Target, a RusA family crossover junction endodeoxyribonuclease from Pricia antarctica: MKLTLPLPPSDNERLIVAWRQRRMILSKKYRDYKTTATSIILEQNPALFTQPLFAPTFENQLPIYIIFYLKDKRRDASDMLKCLLDVMKTLIYTDDKWVVPIFVAPYRIDKENPRVEVEISGGKDYI

Starting binder, a 122-residue nanobody: QVQLQESGGGSVQAGGSLKLSCAASGRPLSRAMMGWFRQAPGQDREFVATISPSGTTSYADSVKGRFTISRDNAKNTGYLQMNSLKPEDTAVYYCAAKYPFDPRTGEPPLYWGQGTQVTVSS

Folding the sequences together gives this model.
Amino acid sequence: MKLTLPLPPSDNERLIVAWRQRRMILSKKYRDYKTTATSIILEQNPALFTQPLFAPTFENQLPIYIIFYLKDKRRDASDMLKCLLDVMKTLIYTDDKWVVPIFVAPYRIDKENPRVEVEISGGKDYI
Amino acid sequence: QVQLQESGGGSVQAGGSLKLSCAASGRPLSRAMMGWFRQAPGQDREFVATISPSGTTSYADSVKGRFTISRDNAKNTGYLQMNSLKPEDTAVYYCAAKYPFDPRTGEPPLYWGQGTQVTVSS
């Protein structure tokens, strides 16, 4: 399975303080991203409409191969990983415990089309 | 919390047309990926068509060019126009809606209709 998604929010942008309830809640920025990413994932992979394709275990771990295309050099790509994995949880895979993120290329710059490209193994081993 | 009700099924002869409707209540279809699926006797439920919140459509190869998915957000209703029907299109047709997430669980909830029978005679 191959996906192309917009760059996710940074990890520190996923949650905000709900001061009246004294708890953390999902930010509007993250909720908007999840809405967009869910639509893209389902448009590219209609089989995910009904249930996740993967249920990773320790014995059958799920490698996810990742390439970030940044807009510029100011953003740290590692700060986007939490939101990226979270948007795919319960959609592509049941749980992220045995998901193995693998960066297969150096970070790239594409000012005109910033994105993340993801390949989920249907036939690749670990590096 | 979301209920989907299909209508417009029935019997037609090969080459005929039908239009299915899926009325939703509880949450706006404008925020969901809406889809049609079908199940023939003794077969698994198969994908037919989807429409995204932005209006992007996708079709199974077996129905491409014959079926058209659409949505009326003001009526909270989805549609499947089925033209040039073949006997192999005979199935129970289900509408489904998948929302981006449920605030209580964080999971993308999936809702199904009850199904409507489509029968295409030779």
């Amino acid at each position: 399975m191959k996906l192309t998604l917009p760059l996710p929010p940074s990890d520190n942008e996923r949650l905000i303080v709900a001061w009246r309830q004294r708890r953390m809640i999902l930010s509007k920025k993250y909720r908007d991203y999840k809405t967009t990413a869910t639509s893209i994932i389902l448009e590219q992979n209609p089989a995910l409409f009904t249930q996740p394709l993967f249920a990773p275990t320790f014995e059958n771990q799920l490698p996810i191969y990742i390439i970030f295309y940044l807009k510029d050099k100011r953003r740290d790509a590692s700060d986007m990983l939490k939101c990226l994995l979270d948007v795919m949880k319960t959609l592509i895979y049941t749980d992220d415990k045995w998901v193995v993120p693998i960066f297969v290329a150096p970070y790239r710059i594409d000012k005109e089309n910033p994105r993340v490209e993801v390949e989920i193994s249907g036939g690749k081993d670990y590096i | 919390q979301v209920q989907l009700q299909e209508s417009g099924g029935g019997s037609v002869q090969a080459g005929g047309s039908l239009k299915l409707s899926c009325a939703a209540s509880g949450r706006p279809l404008s925020r969901a990926m809406m889809g049609w699926f079908r199940q023939a006797p003794g077969q698994d439920r198969e994908f037919v068509a989807t429409i995204s919140p932005s209006g992007t459509t996708s079709y199974a190869d077996s129905v491409k060019g014959r079926f058209t998915i659409s949505r009326d957000n003001a009526k909270n209703t989805g549609y499947l126009q089925m033209n040039s029907l073949k006997p192999e299109d005979t199935a129970v047709y289900y509408c489904a809606a998948k929302y981006p997430f449920d605030p209580r669980t964080g999971e993308p909830p999936l809702y199904w209709g009850q199904g409507t029978q489509v029968t295409v005679s030779s």

The site was mostly helical. Target Leu42 and Phe49 formed a hydrophobic patch against binder Met33 and Lys98, while target Glu43 met the binder's CDR2 loop. The CDR3 loop also reached target Thr35, Thr90 and the basic pair Arg31 and Lys34. Numbering is sequential along each chain and follows no antibody scheme. All structures and binding effects here were computed, and none was measured.

The first variant changed binder Gly35 to Glu, Ala97 to Tyr and Glu107 to Leu, and its predicted binding deteriorated. Gly35 and Ala97 had only grazed target Phe49, and Glu107 had rested on target Thr90. The variant could not be placed reliably, so its contacts were unknown. Two much larger side chains, one charged, may have been hard to fit beside Phe49.

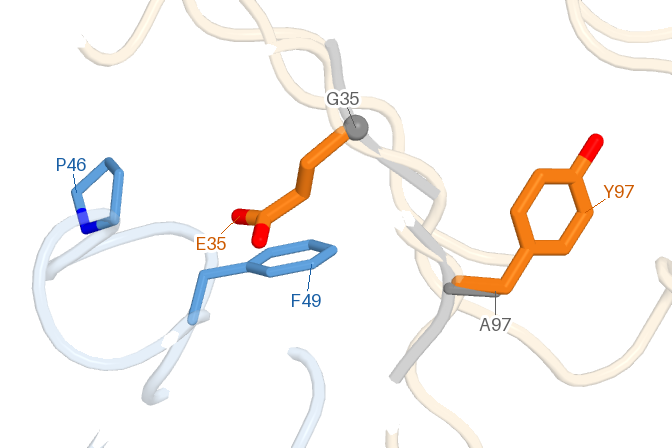
Binder Gly35 to Glu and Ala97 to Tyr, overlaid on the earlier pose, with old side chains gray, new ones orange, and target Pro46 and Phe49 blue. Dashes in these pictures mark polar contacts in a single prediction; only those that persist from model to model count as bonds in the text.

With binder Gly35 to Phe and Leu110 to Pro, the current lead, still the starting design, was expected to remain the better binder. Leu110 had lain against target Phe49 and Thr50, and no dependable complex emerged for the variant. A ring at position 35 could have crowded Phe49, or proline could have distorted the end of CDR3.

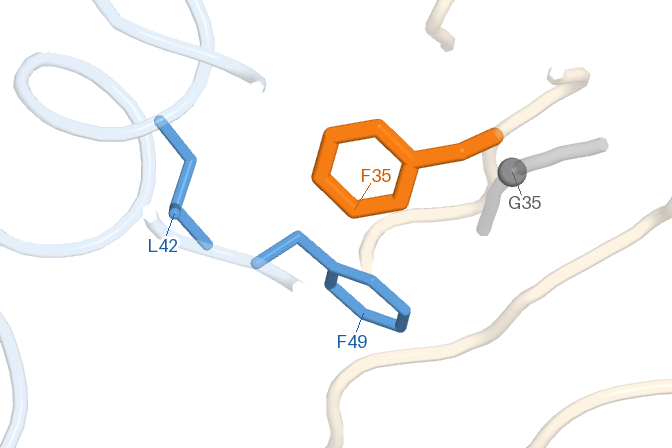
Binder Gly35 to Phe, with target Leu42 and Phe49.

The computed effect of binder Pro100 to Asn on binding was negative. Proline had touched target Thr35, whereas the asparagine variant's placement was uncertain. This lone change suggested a cost to exchanging a nonpolar contact for a polar amide.

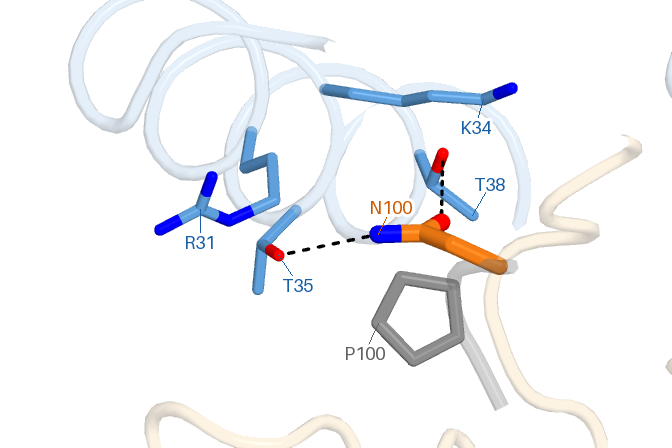
Binder Pro100 to Asn, with target Arg31, Lys34, Thr35 and Thr38.

For the binder Phe101 to Arg variant, modelled binding weakened. The ring had sat against target Leu26, Arg31 and Lys34, and no trustworthy arrangement was found with arginine. A positive charge beside two basic target residues was a plausible source of repulsion.

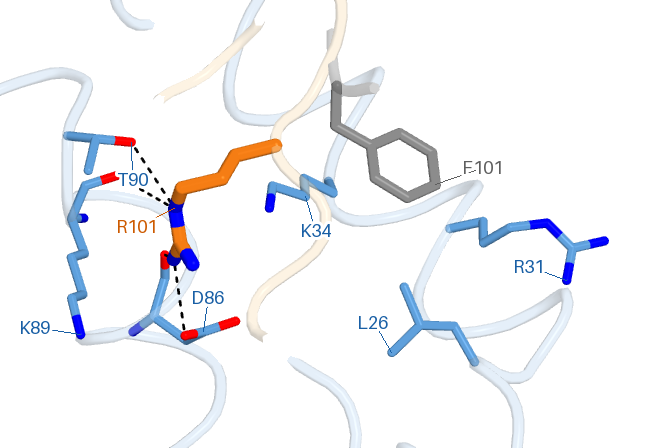
Binder Phe101 to Arg, with target Leu26, Arg31, Lys34 and Asp86.

Against a variant carrying binder Thr50 to Ile, Pro100 to Val and Leu110 to His, the current lead was predicted to bind better. Binder Thr50 and Leu110 had both contacted target Phe49, and Pro100 had met target Thr35. Without a reliable model of the new interface, the loss could not be traced to any one change.

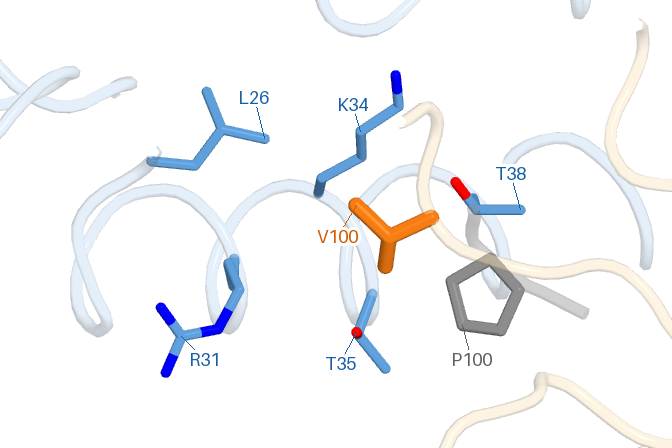
Binder Pro100 to Val, with target Lys34, Thr35 and Thr38.

The predicted effect of binder Ala97 to Leu with Phe101 to Trp was roughly neutral. Leu97, like alanine, only brushed target Phe49. Trp101 kept the contact with target Arg31 but lost those with Leu26 and Lys34, suggesting that phenylalanine's exact fit was dispensable. Neither change was kept.

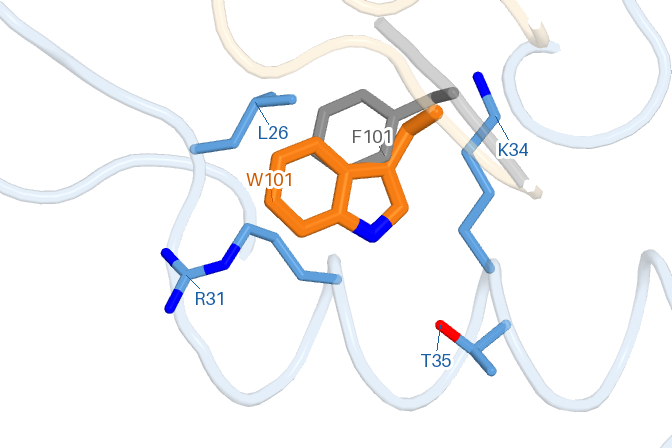
Binder Phe101 to Trp, with target Leu26, Arg31 and Lys34.

For the binder Thr56 to Pro variant, computed binding persisted about unchanged. Threonine had leaned on target Glu43, which proline hardly reached, and binder Phe101 lost its contact with target Lys34. Neither contact appeared decisive in this setting. The starting design remained the current lead.

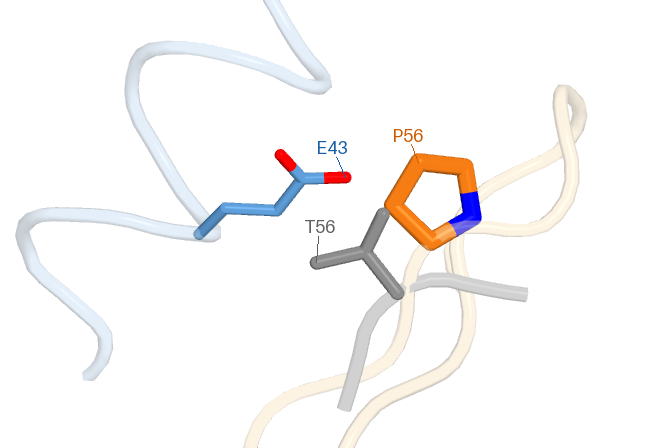
Binder Thr56 to Pro, with target Glu43.

With binder Leu29 to Ile and Pro100 to Leu, the current lead was outperformed in predicted binding. Position 29 had no persistent target contact before or after. Where proline had met only target Thr35, Leu100 spanned Thr35, Thr38 and Ser39. Binder Pro108 also gained contact with target Thr38, while binder Lys98 lost its hydrogen bond to the backbone of target Leu48. Leucine's longer nonpolar reach across a helical turn seemed the likelier cause, although it was not tested alone. Both changes entered the current lead.

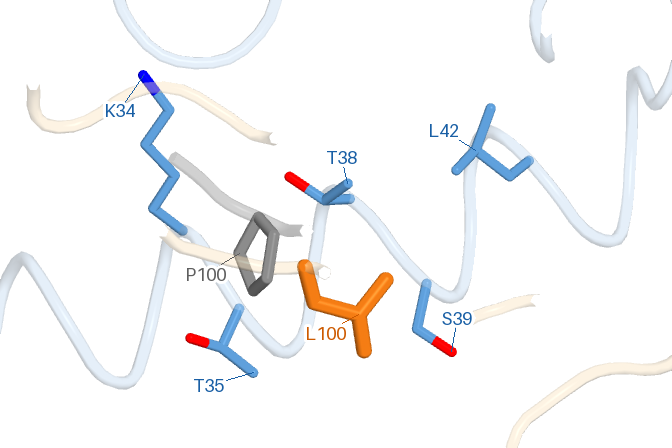
Binder Pro100 to Leu, with target Thr35, Thr38 and Ser39.

The modelled effect of binder Lys98 to Met was strongly negative. Lysine had lain against target Leu42 and Phe49 and hydrogen-bonded to the Phe49 backbone. The variant had no well-defined binding position. Methionine offers a similar greasy stem but no hydrogen-bond donor on its side chain, so lysine's charged tip probably mattered.

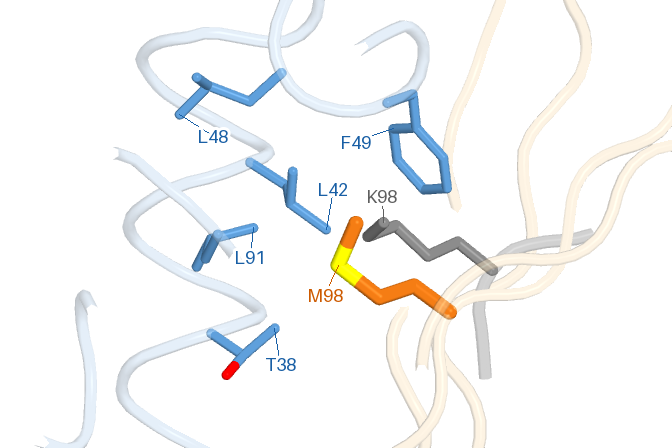
Binder Lys98 to Met, with target Leu42, Leu48 and Phe49.

For the variant with binder Pro108 to Lys and Leu110 to Ile, binding was predicted to deteriorate. Ile110 preserved the contacts with target Phe49 and Thr50. Lys108 still touched target Thr38 but brought its positive charge close to target Lys34, and binder Glu107 no longer packed against target Thr90. Repulsion was the more evident explanation, though isoleucine could have contributed.

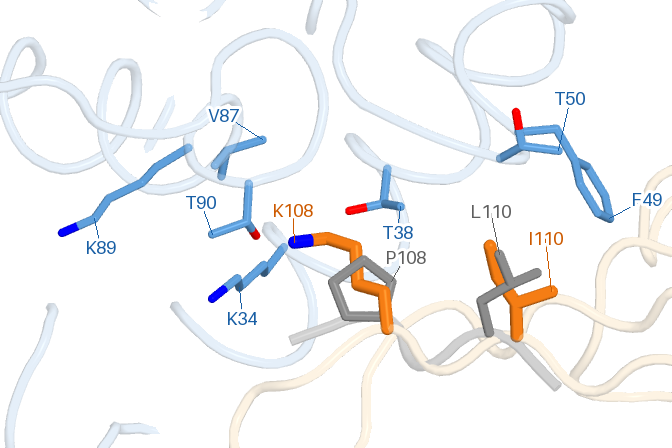
Binder Pro108 to Lys and Leu110 to Ile, with target Lys34, Thr38, Phe49, Thr50 and Thr90.

Compared with a variant combining binder Leu100 to Tyr and Leu110 to Asp, the current lead was expected to be much the better binder. Leu100 had covered target Thr35, Thr38 and Ser39, and Leu110 had covered target Phe49 and Thr50. The replacements could not be located with confidence. Tyrosine may have been too bulky for the helix face, and aspartate would be costly to strip of water beside an aromatic ring.

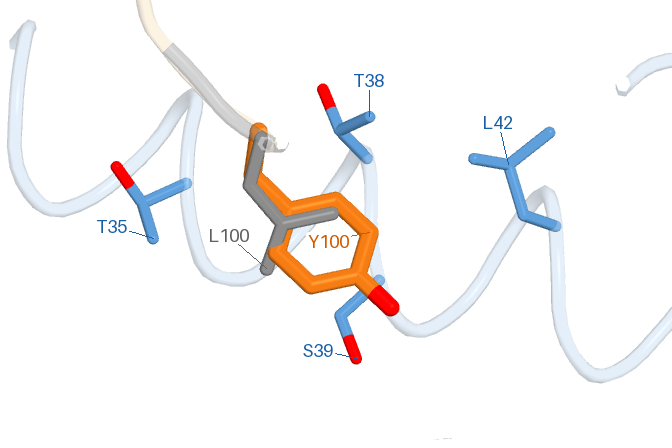
Binder Leu100 to Tyr, with target Thr35, Thr38, Ser39 and Leu42.

The computed effect of binder Ser58 to Asn with Glu107 to Gln was positive. Asn58 retained serine's contact with target Pro46 and added a hydrogen bond to the backbone of target Glu43. In the current lead, Glu107 had formed a salt bridge with target Lys34. Gln107 made a hydrogen bond there instead, and kept both the packing and the hydrogen bond with target Thr90. The added backbone bond may have helped, as may the lower cost of burying a neutral amide. Both changes were carried forward.

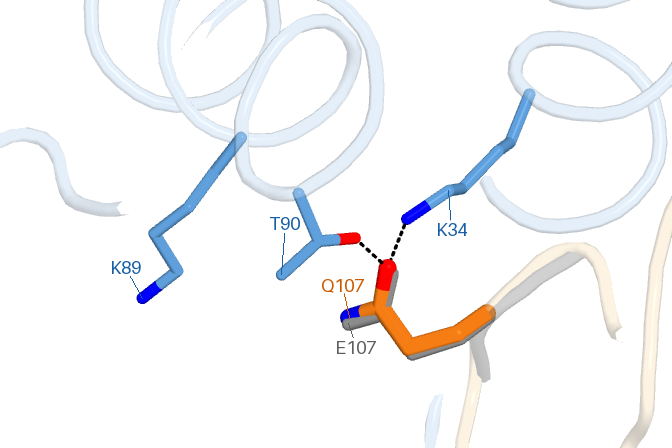
Binder Glu107 to Gln, with target Lys34, Lys89 and Thr90.

For the variant with binder Ser52 to Phe, Asn58 to Gly and Phe101 to Tyr, predicted binding fell sharply. Phe52 touched target Leu42 and Glu43 but lacked serine's hydrogen bond to Glu43. Gly58 gave up both the bond to that residue's backbone and the contact with target Pro46. Tyr101 held target Arg31 and Lys34 but not Leu26, and binder Thr50 came away from target Phe49. Losing two hydrogen bonds to Glu43 plausibly did much of the damage.

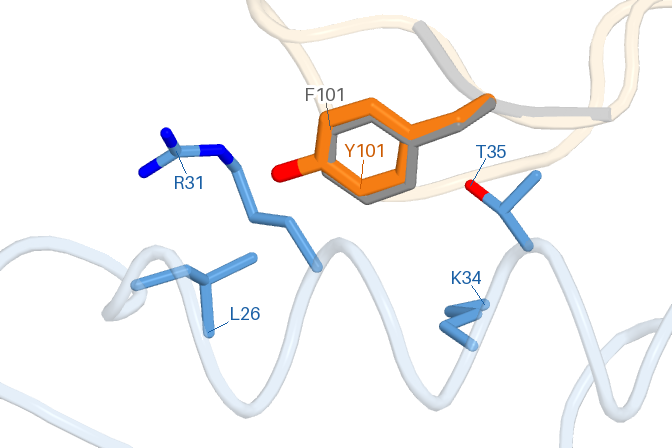
Binder Phe101 to Tyr, with target Leu26, Arg31 and Lys34.

With binder Gly35 to Lys, Asn58 to Gln and Phe101 to Leu, the current lead remained by far the better binder in the prediction. No credible complex was available to inspect. Lysine may have forced bulk and charge toward target Phe49, and the longer glutamine may have missed asparagine's bond to the target Glu43 backbone. The effect of removing the ring from target Leu26, Arg31 and Lys34 could not be separated from these.

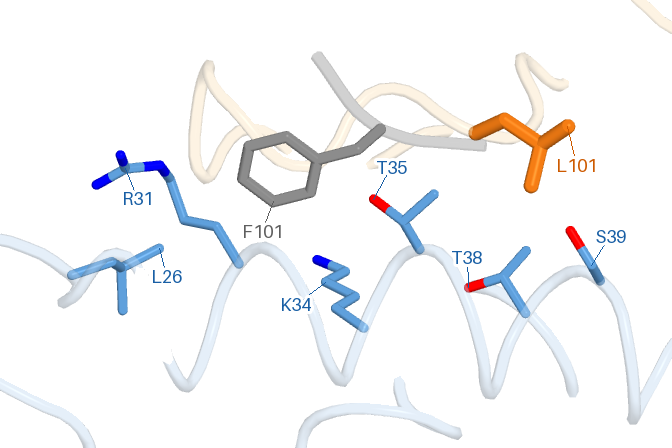
Binder Phe101 to Leu, with target Leu26, Arg31, Lys34 and Thr38.

The combined effect of binder Ser54 to Arg, Thr56 to Val and Phe101 to Leu on modelled binding was positive. Arg54 replaced serine's hydrogen bond to target Glu43 with a salt bridge and packing, while Val56 touched Glu43 as threonine had. Leu101 kept target Arg31 and Lys34 but lost Leu26, and binder Gln107 lost its hydrogen bond to Lys34. The new charge pair was the most plausible source of the gain, though it was not isolated. Leu101 appeared tolerable, which pointed to position 35 or 58 in the preceding loss. All three changes joined the current lead.

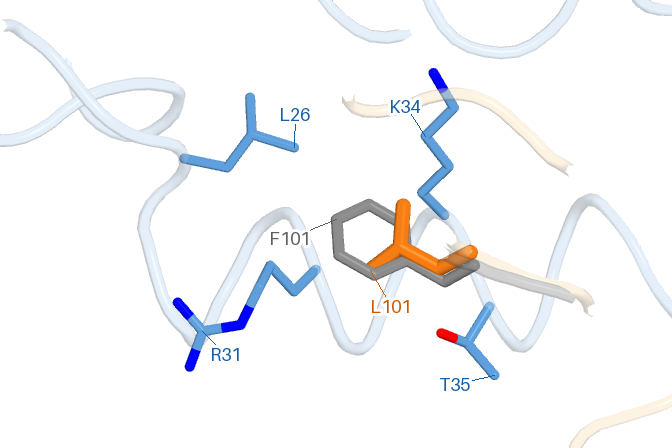
Binder Phe101 to Leu, with target Leu26, Arg31, Lys34 and Thr35.

For the binder Met33 to Val variant, predicted binding improved. Methionine had contacted target Leu42, Glu43 and Phe49, whereas valine touched only the two hydrophobic residues. A short, branched side chain loses less freedom on binding, and it may also have left Glu43 more room for its polar partners. The change was kept.

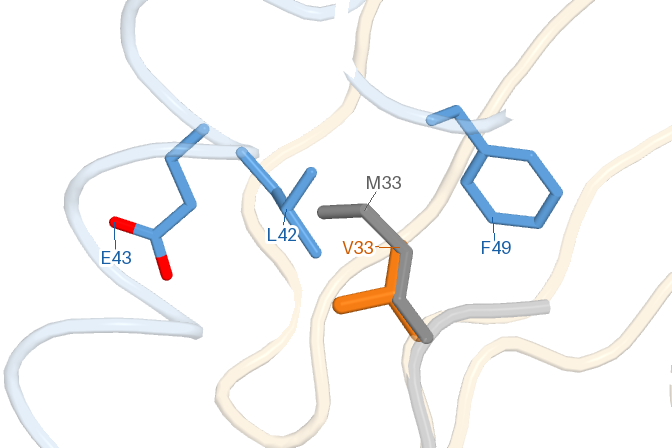
Binder Met33 to Val, with target Leu42, Glu43 and Phe49.

That variant was the best overall and was predicted to bind far better than the start. It carried binder Leu29 to Ile, Met33 to Val, Ser54 to Arg, Thr56 to Val, Ser58 to Asn, Pro100 to Leu, Phe101 to Leu and Glu107 to Gln.

Final binder: QVQLQESGGGSVQAGGSLKLSCAASGRPISRAVMGWFRQAPGQDREFVATISPRGVTNYADSVKGRFTISRDNAKNTGYLQMNSLKPEDTAVYYCAAKYLLDPRTGQPPLYWGQGTQVTVSS

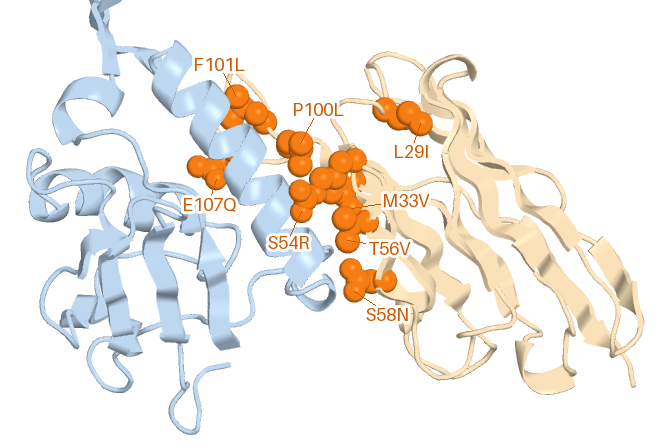
The final complex, with the target pale blue, the binder pale orange and side chains that differ from the start as orange spheres.

The predictions favored close nonpolar cover over target Leu42 and Phe49, with a compact Val33 on the binder and its Phe37, Thr50, Ala96 and Leu110 around the target's ring. Binder Lys98 added both packing and a backbone hydrogen bond there, and replacing it was the costliest single change. Around target Glu43, they favored hydrogen-bond donors and a positive charge, supplied by binder Ser52, Asn58 and Arg54. In CDR3, they favored designs with leucine at 100 along target Thr35, Thr38 and Ser39, a hydrophobic residue at 101 against target Arg31 and Lys34, and glutamine at 107 bonded to target Thr90.

The predictions disfavored a small polar residue at binder position 100 and positive charge near target Lys34, at binder position 101 and probably 108. They also went against variants that enlarged binder Gly35, replaced binder Leu110 or removed the hydrogen bonds to target Glu43, although those warnings all came from changes made in combination.